# Substitutions in a nanobody against the nscA carrier domain

The target was the carrier domain of the non-reducing polyketide synthase nscA from Arthroderma otae.

Target sequence: DPMDNMVSQCLRLMARETGLEVEALTGDASFVQLGVDSLMSLVLSEKFRAELGVEIKSSLFLECPTIGEMTAWIEEYC

Starting nanobody, numbered sequentially along the chain: QVQLVESGGGLVQAGGSLRLSCAASRRTSIIIDMAWFRQAPGKEREFVAKILLIGDTTTYGDSVKGRFTISRDKGKNTVYLQMDSLKPEDTAVYYCAAGRFYSHSVNEESFKYWGQGTQVTVSS

Structure prediction before any mutation:
Amino acid sequence: DPMDNMVSQCLRLMARETGLEVEALTGDASFVQLGVDSLMSLVLSEKFRAELGVEIKSSLFLECPTIGEMTAWIEEYC
Amino acid sequence: QVQLVESGGGLVQAGGSLRLSCAASRRTSIIIDMAWFRQAPGKEREFVAKILLIGDTTTYGDSVKGRFTISRDKGKNTVYLQMDSLKPEDTAVYYCAAGRFYSHSVNEESFKYWGQGTQVTVSS
Repeated sequence: DPMDNMVSQCLRLMARETGLEVEALTGDASFVQLGVDSLMSLVLSEKFRAELGVEIKSSLFLECPTIGEMTAWIEEYC
Repeated sequence: QVQLVESGGGLVQAGGSLRLSCAASRRTSIIIDMAWFRQAPGKEREFVAKILLIGDTTTYGDSVKGRFTISRDKGKNTVYLQMDSLKPEDTAVYYCAAGRFYSHSVNEESFKYWGQGTQVTVSS
């Protein structure tokens, strides 16, 4: 699916791992409020690599506190 | 770069229908949300409809709810706006827009990429 892009796949994976609906992953939603703590950050980073082939370090969730900042980072560096 | 190209605009009589298309470039690796906006002469640009690509959740402006349908073809880089029961008040330039994140708000600022617009004219 041409519109099933890398960010879409990352967000679906995040929804799966956090137990949240994809509609809760809004651009201004903070990772802290979504329940993405240090352990979850490591889990997500590993699964992004293993399942999606996407290299996003767990430290990104600290440097980009919100979904919108993460997607902006992905656009610039991926 | 994401590039958006609208098509399907034209002249139609009141009560008629049109289908707009928005083709997105193959560089859509970061697009999550796609929308239609419109701007009539002398008016502010107004939200028409949007679709969340990862869940197919749709949102409509009050003035078009029940008459317009936004959809996408999962096999193509294309989003559609089916416009039925058209009124002269729907006359505007229609813009396709795309954003990198989902928002419950329908503000223009949520959408980074914009097409050139396609004219829709509804005659009485």

All structures and binding outcomes here were computed rather than measured.

## S29T/I30L/Y102F/Y113W

S29T/I30L/Y102F/Y113W: a far worse predicted binder than the starting parent sequence. In the parent, S29 and Y102 made backbone hydrogen bonds to the target, I30 lay against target V7, I74 and E75, and Y113 hydrogen-bonded to that same E75. The mutant could not be placed reliably. Reshaping residue 30 or removing the Y113 hydroxyl may have hurt, but no substitution was isolated.

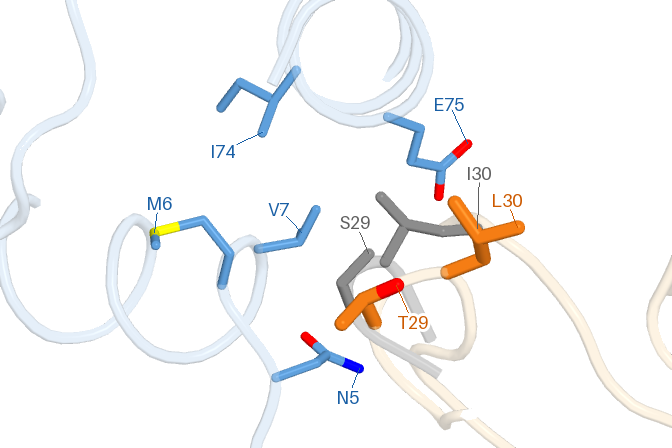
Binder I30L and S29T near target N5, M6, V7, I74 and E75, with old side chains gray, new ones orange and target residues blue. In every panel, a dashed line is a polar contact in that particular model; the text follows the consensus of the predictions, so the two can differ.

## I54L/G55H/R100W/Y102L

I54L/G55H/R100W/Y102L was predicted to destabilize the complex greatly. Binder I54 had rested on target S8, L11, R12 and V22, and binder R100 had formed a salt bridge with target E75. No dependable binding mode emerged. The lost charge, the lost aromatic ring at 102 and the replacement of a flexible glycine in CDR2 were all plausible causes.

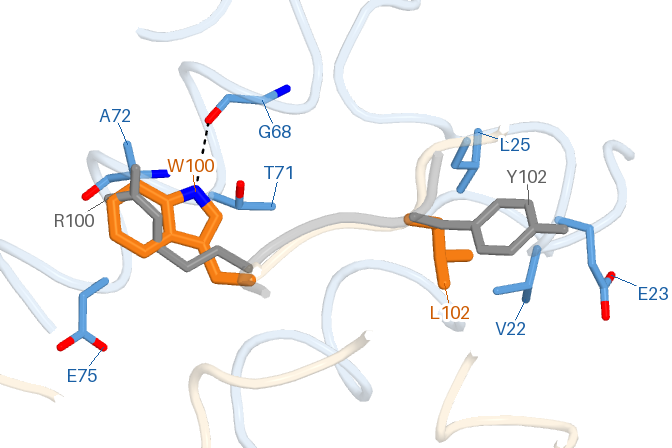
Binder R100W and Y102L with target V22, E23, L25, T71, A72 and E75.

## I32D

For I32D, predicted binding showed a large loss relative to the parent sequence. This CDR1 isoleucine had contacted V7, S8 and L11 on a target helix. The mutant's placement was uncertain, but the likely problem was the cost of stripping water from a carboxylate beside mostly nonpolar side chains.

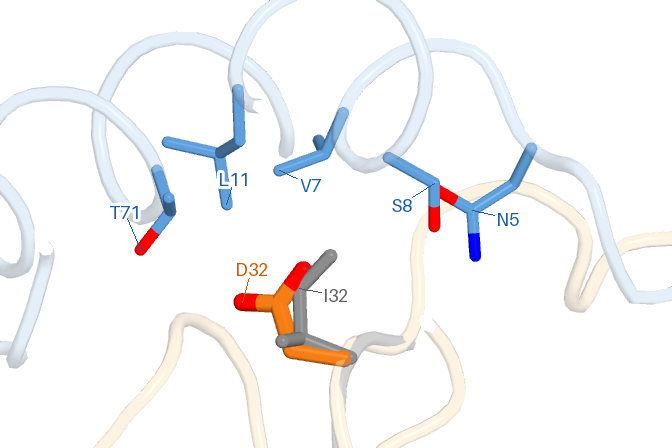
Binder I32D overlaid on the parent's pose, beside target V7, S8 and L11.

## F101G

F101G: a much poorer binder in the prediction. The CDR3 ring had lain over target G27 and G68, and no convincing complex was found without it. Glycines leave backbone exposed for a flat ring to cover, so the substitution probably removed a useful surface and may also have loosened the loop.

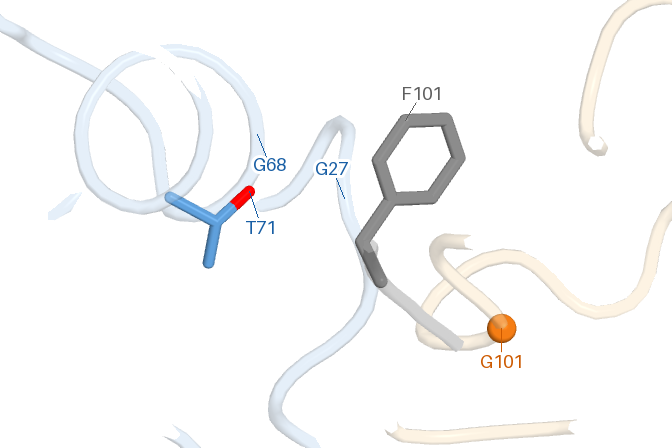
Binder F101G overlaid on the parent's pose, with target G27, G68 and T71.

## I32F/L52F/R100N/Y102F

The computed outcome of I32F/L52F/R100N/Y102F was a much less stable complex, with no trustworthy arrangement. Phenylalanines replaced the smaller side chains that had met target V7, S8 and L11 (binder 32) and target E23 (binder 52), while asparagine at 100 could not keep the salt bridge to target E75. Crowding was one possible explanation among several.

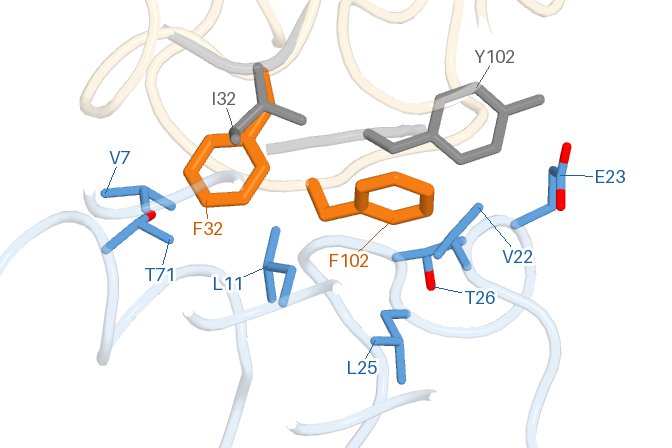
Binder I32F and Y102F overlaid on the parent's pose, near target V7, L11, E23 and T26.

## I30K

Modelled binding of I30K fell far below that of the parent sequence. The isoleucine had fitted against target V7, I74 and E75, whereas the lysine's contacts could not be established. Although the nearby glutamate offered a charge partner, the site seemed to favor compact hydrophobic packing.

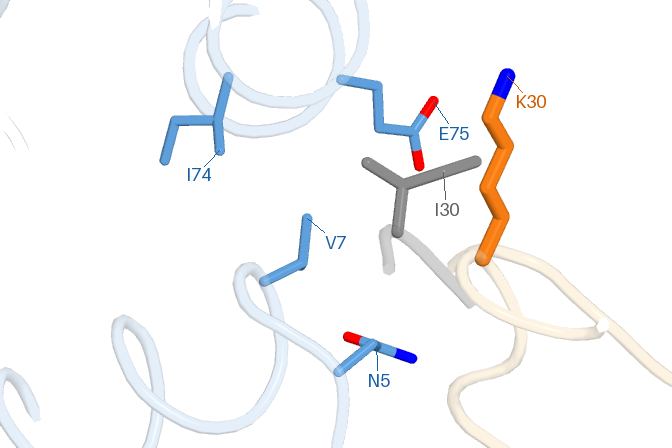
Binder I30K among target N5, V7, I74 and E75.

## F101I

F101I: a far weaker binder by prediction. Isoleucine kept this CDR3 position hydrophobic, yet the mutant had no well-defined position on the target. Together with F101G, this suggested that the surface at target G27 and G68 needed the breadth or flatness of a ring.

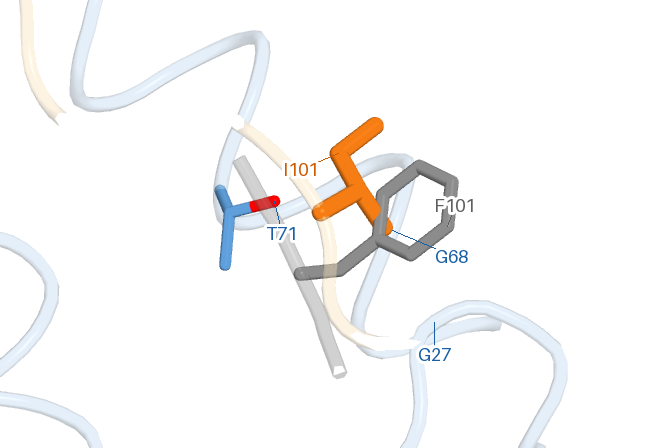
Binder F101I with target G27, G68 and T71.

## I31L

I31L strongly destabilized the modelled complex, leaving its geometry in doubt. Binder I31 had hydrogen-bonded to target N5 through its backbone, which leucine also has, so the contacts did not explain the result. The beta-branched isoleucine may have helped to shape CDR1.

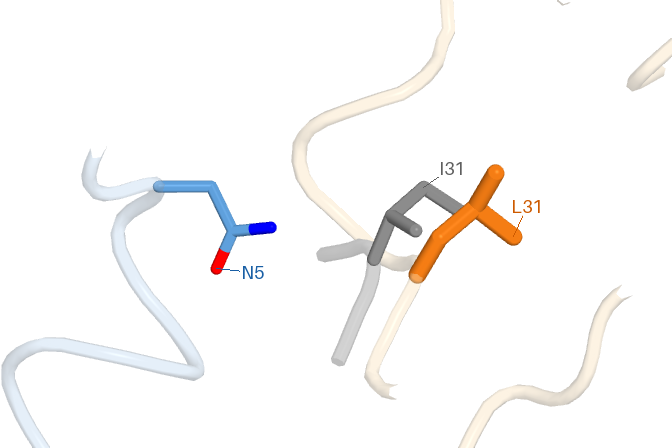
Binder I31L beside target N5.

## I30V/I32V/F101L/Y102F

With I30V/I32V/F101L/Y102F, the result was a large predicted loss in binding relative to the parent sequence. Every side chain became smaller, including those that had faced target V7, L11 and I74, and the ring over target G27 and G68 disappeared. New contacts could not be assigned. Several conservative trims may have added up to a poor fit, though losing that ring could have been enough.

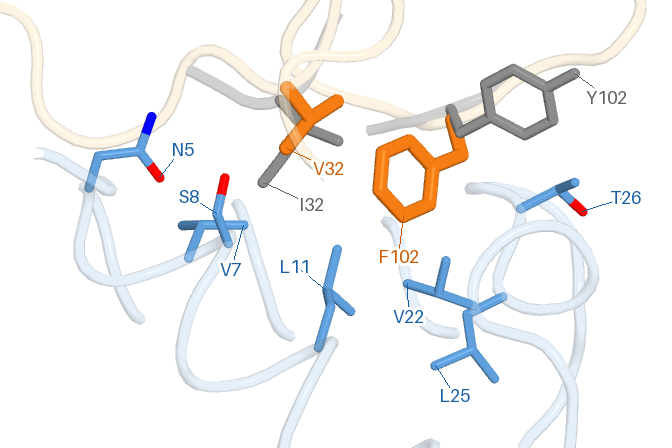
Binder Y102F and I32V with target V7, S8, L11, V22, L25 and T26.

## S29H/I30Q/I32L/T57K

S29H/I30Q/I32L/T57K: expected to bind much more weakly. The mutant added bulk at binder 29, whose backbone had bonded to target M6 and V7, made residue 30 polar and reshaped residue 32. It also replaced the CDR2 threonine that had hydrogen-bonded to target E23. No reliable interface appeared, and the result fitted a nonpolar preference at 30 without isolating it.

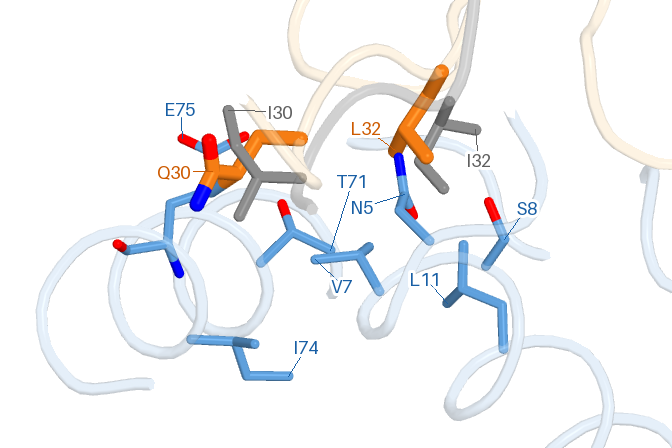
Binder I32L and I30Q near target V7, S8, L11, I74 and E75.

## I54Y

The predicted outcome of I54Y was a less stable complex. The CDR2 isoleucine had sat among target S8, L11, R12 and V22. Tyrosine may have been too long and rigid for that space, although the mutant's structure was too uncertain to confirm a clash.

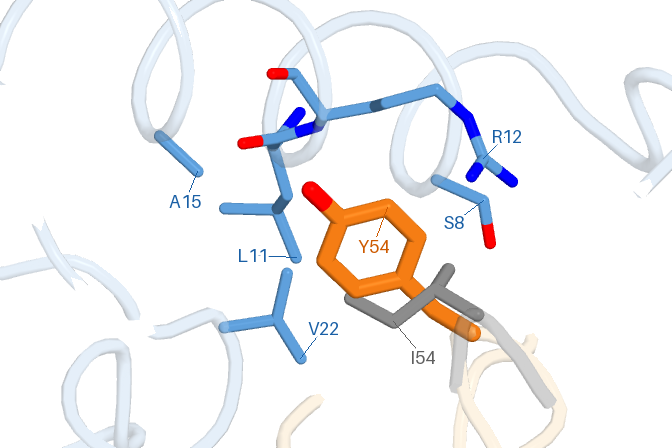
Binder I54Y with target S8, L11, R12, A15 and V22.

## S29A/L52Y/I54L/R100L

For S29A/L52Y/I54L/R100L, computed binding showed a gain over the parent sequence. Binder L52 had contacted only target E23, whereas Y52 also reached target V22 and hydrogen-bonded to its backbone. Binder L54 kept the isoleucine's contacts with target S8, L11, R12 and V22.

Binder L100 gave up the salt bridge but still touched target E75 and kept its backbone hydrogen bond to target T71. Binder A29 only grazed target N5, M6 and V7, without the serine's backbone bonds. Elsewhere, binder I32 lost contact with target L11, and target M3 gained binder R72 as a neighbor while losing binder M34.

Tyrosine's longer reach and hydroxyl offered a reasonable explanation, but the credit could not be divided. All four substitutions were carried forward in the new parent sequence.

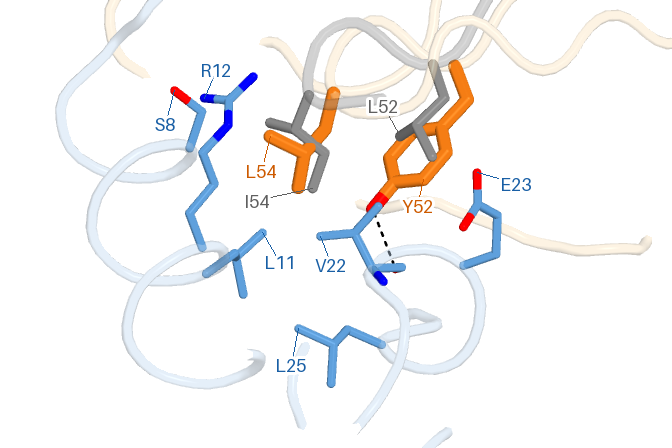
Binder I54L and L52Y with target S8, L11, R12, V22 and E23.

## T28Q

T28Q: a far better predicted binder than the new parent sequence. In CDR1, T28 had made a backbone hydrogen bond to target N5, while Q28 merely brushed target P2, D4 and N5, so its own contacts did not explain the gain. Around it, binder I30 gained contact with target N5, and binder M34 and N77 met target M3, which binder R72 no longer touched. Glutamine may have let the loop settle better against the start of the target chain. T28Q was kept in the parent sequence.

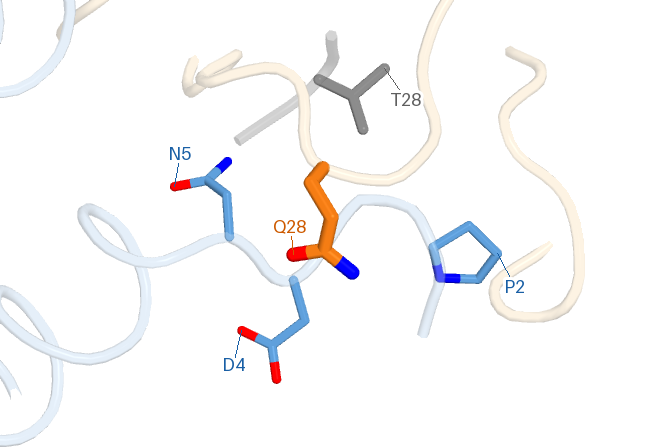
Binder T28Q beside target P2, D4 and N5.

## Y52L/L53F/L54P/L100W

Y52L/L53F/L54P/L100W was computed to destabilize the complex severely, and no clear binding mode remained. Leucine at 52 could not make the tyrosine's hydrogen bond to target V22, and proline at 54 may have distorted CDR2. Larger rings also replaced the leucines facing target M3 (binder 53) and target A72 and E75 (binder 100). Any of these could have contributed.

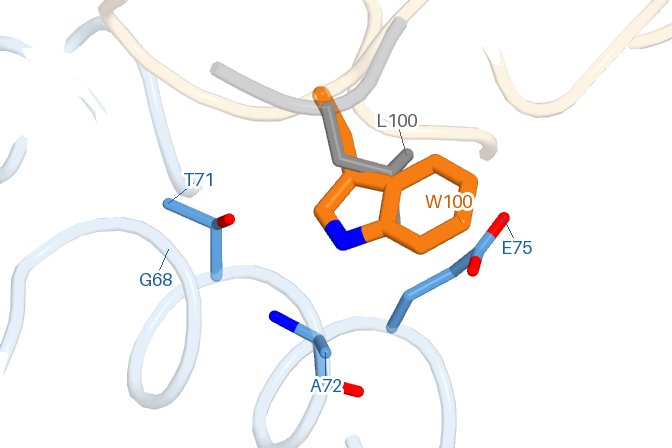
Binder L100W overlaid on the parent's pose, with target G68, T71, A72 and E75.

## I31L/I32G/L53V/L100S

Predicted binding of I31L/I32G/L53V/L100S dropped far below that of the parent sequence. The mutant removed or shortened side chains that had covered target V7 and S8, M3, and A72 and E75, and it could not be positioned with confidence. Lost hydrophobic packing was a likely cause, although I31L alone had already been very damaging in the starting nanobody.

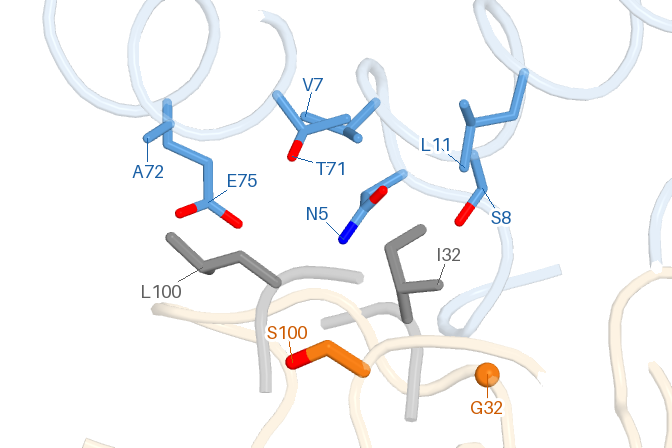
Binder I32G and L100S near target V7, S8, L11, T71, A72 and E75.

## Y52D

Y52D: a much worse binder in the model. The tyrosine had lain against target V22 and E23 and bonded to the V22 backbone. The aspartate's contacts remained unresolved, but it was probably too short to fill that space, and its charge would have been unfavorable near target E23.

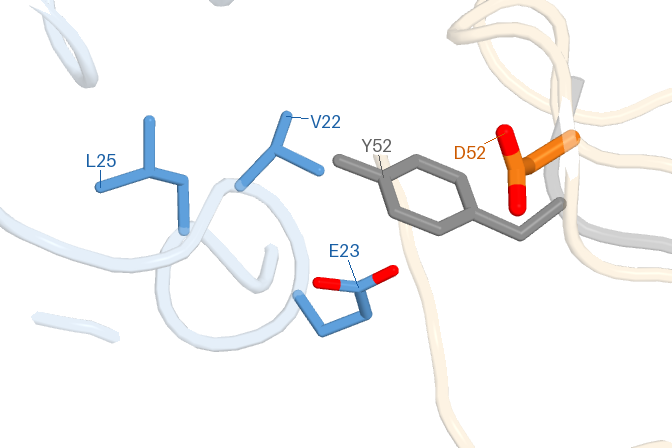
Binder Y52D with target V22, E23 and L25.

## L100D

The modelled outcome of L100D was a greatly destabilized complex. Leucine had rested against target A72 and E75, with a backbone hydrogen bond to target T71. Aspartate lost these interactions and put a negative charge near target E75. Farther away, binder A29 lost a backbone hydrogen bond to target N5, and binder I30 and M34 lost touch with target I74 and M3, respectively. Repulsion may therefore have disturbed the wider interface.

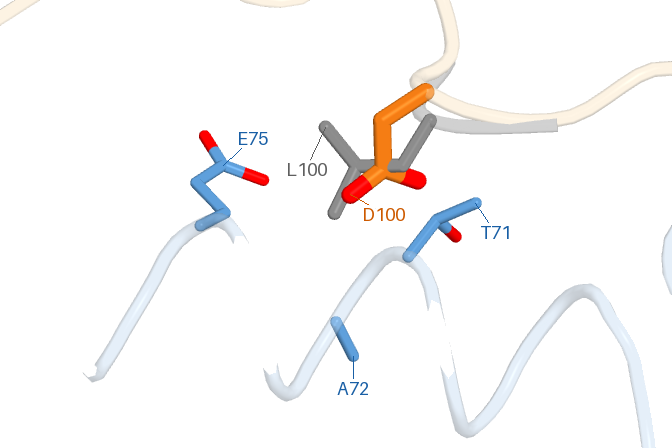
Binder L100D beside target T71, A72 and E75.

## H104L

For H104L, predicted binding was about level with the parent sequence. Leucine touched target T26 just as the CDR3 histidine had, suggesting that this contact did not need the imidazole. Binder M34 and L53 lost contact with target M3, and binder R72 lost its salt bridge to target D1, with no evident net cost. The substitution was not kept.

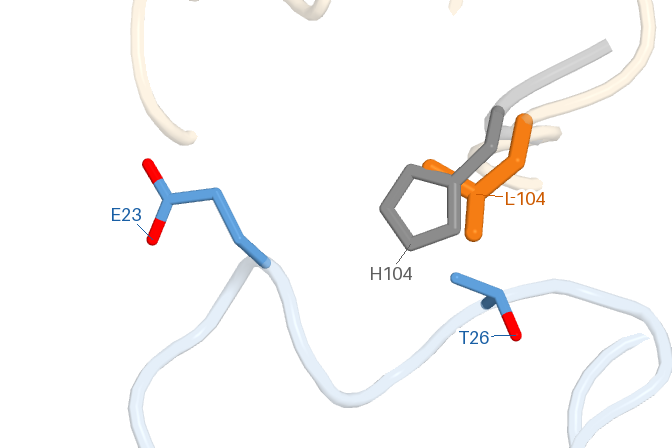
Binder H104L with target E23 and T26.

## T28Q/S29A/L52Y/I54L/R100L and what the target wants

The best design overall carried T28Q/S29A/L52Y/I54L/R100L. It had a confidently modelled interface and was predicted to bind far better than the starting nanobody.

Final sequence: QVQLVESGGGLVQAGGSLRLSCAASRRQAIIIDMAWFRQAPGKEREFVAKIYLLGDTTTYGDSVKGRFTISRDKGKNTVYLQMDSLKPEDTAVYYCAAGLFYSHSVNEESFKYWGQGTQVTVSS

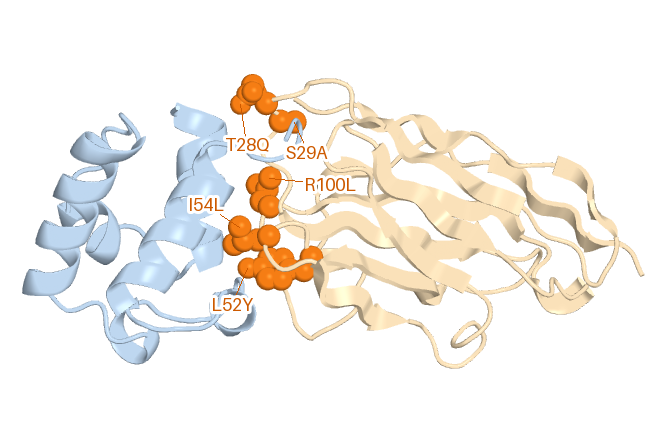
The whole final complex, with the target pale blue, the binder pale orange and side chains that differ from the start as orange spheres.

In CDR1, the predictions favored isoleucines at 30, 31 and 32, which presented hydrophobic side chains to target V7, S8 and I74 and a backbone hydrogen bond to target N5. They also favored glutamine over threonine at binder 28, the only gain traced to a single substitution and apparently an indirect one.

In CDR2, the favored combination put tyrosine at 52 against target V22 and E23, and an aliphatic residue at 54 against target S8, L11, R12 and V22. In CDR3, it kept phenylalanine at 101 over target G27 and G68, while leucine served at 100 without a salt bridge. Binder Y102 kept its backbone bond to target G27, and binder K112 and Y113 engaged target E75, though none of these was tested alone. Binder 104 accepted either histidine or leucine.

The predictions argued against lysine at binder 30, aspartate on the nonpolar patch at 32, and aspartate at 52 or 100 near the target's glutamates. They also disfavored tyrosine at binder 54, loss of the ring at 101, and even the modest change from isoleucine to leucine at 31.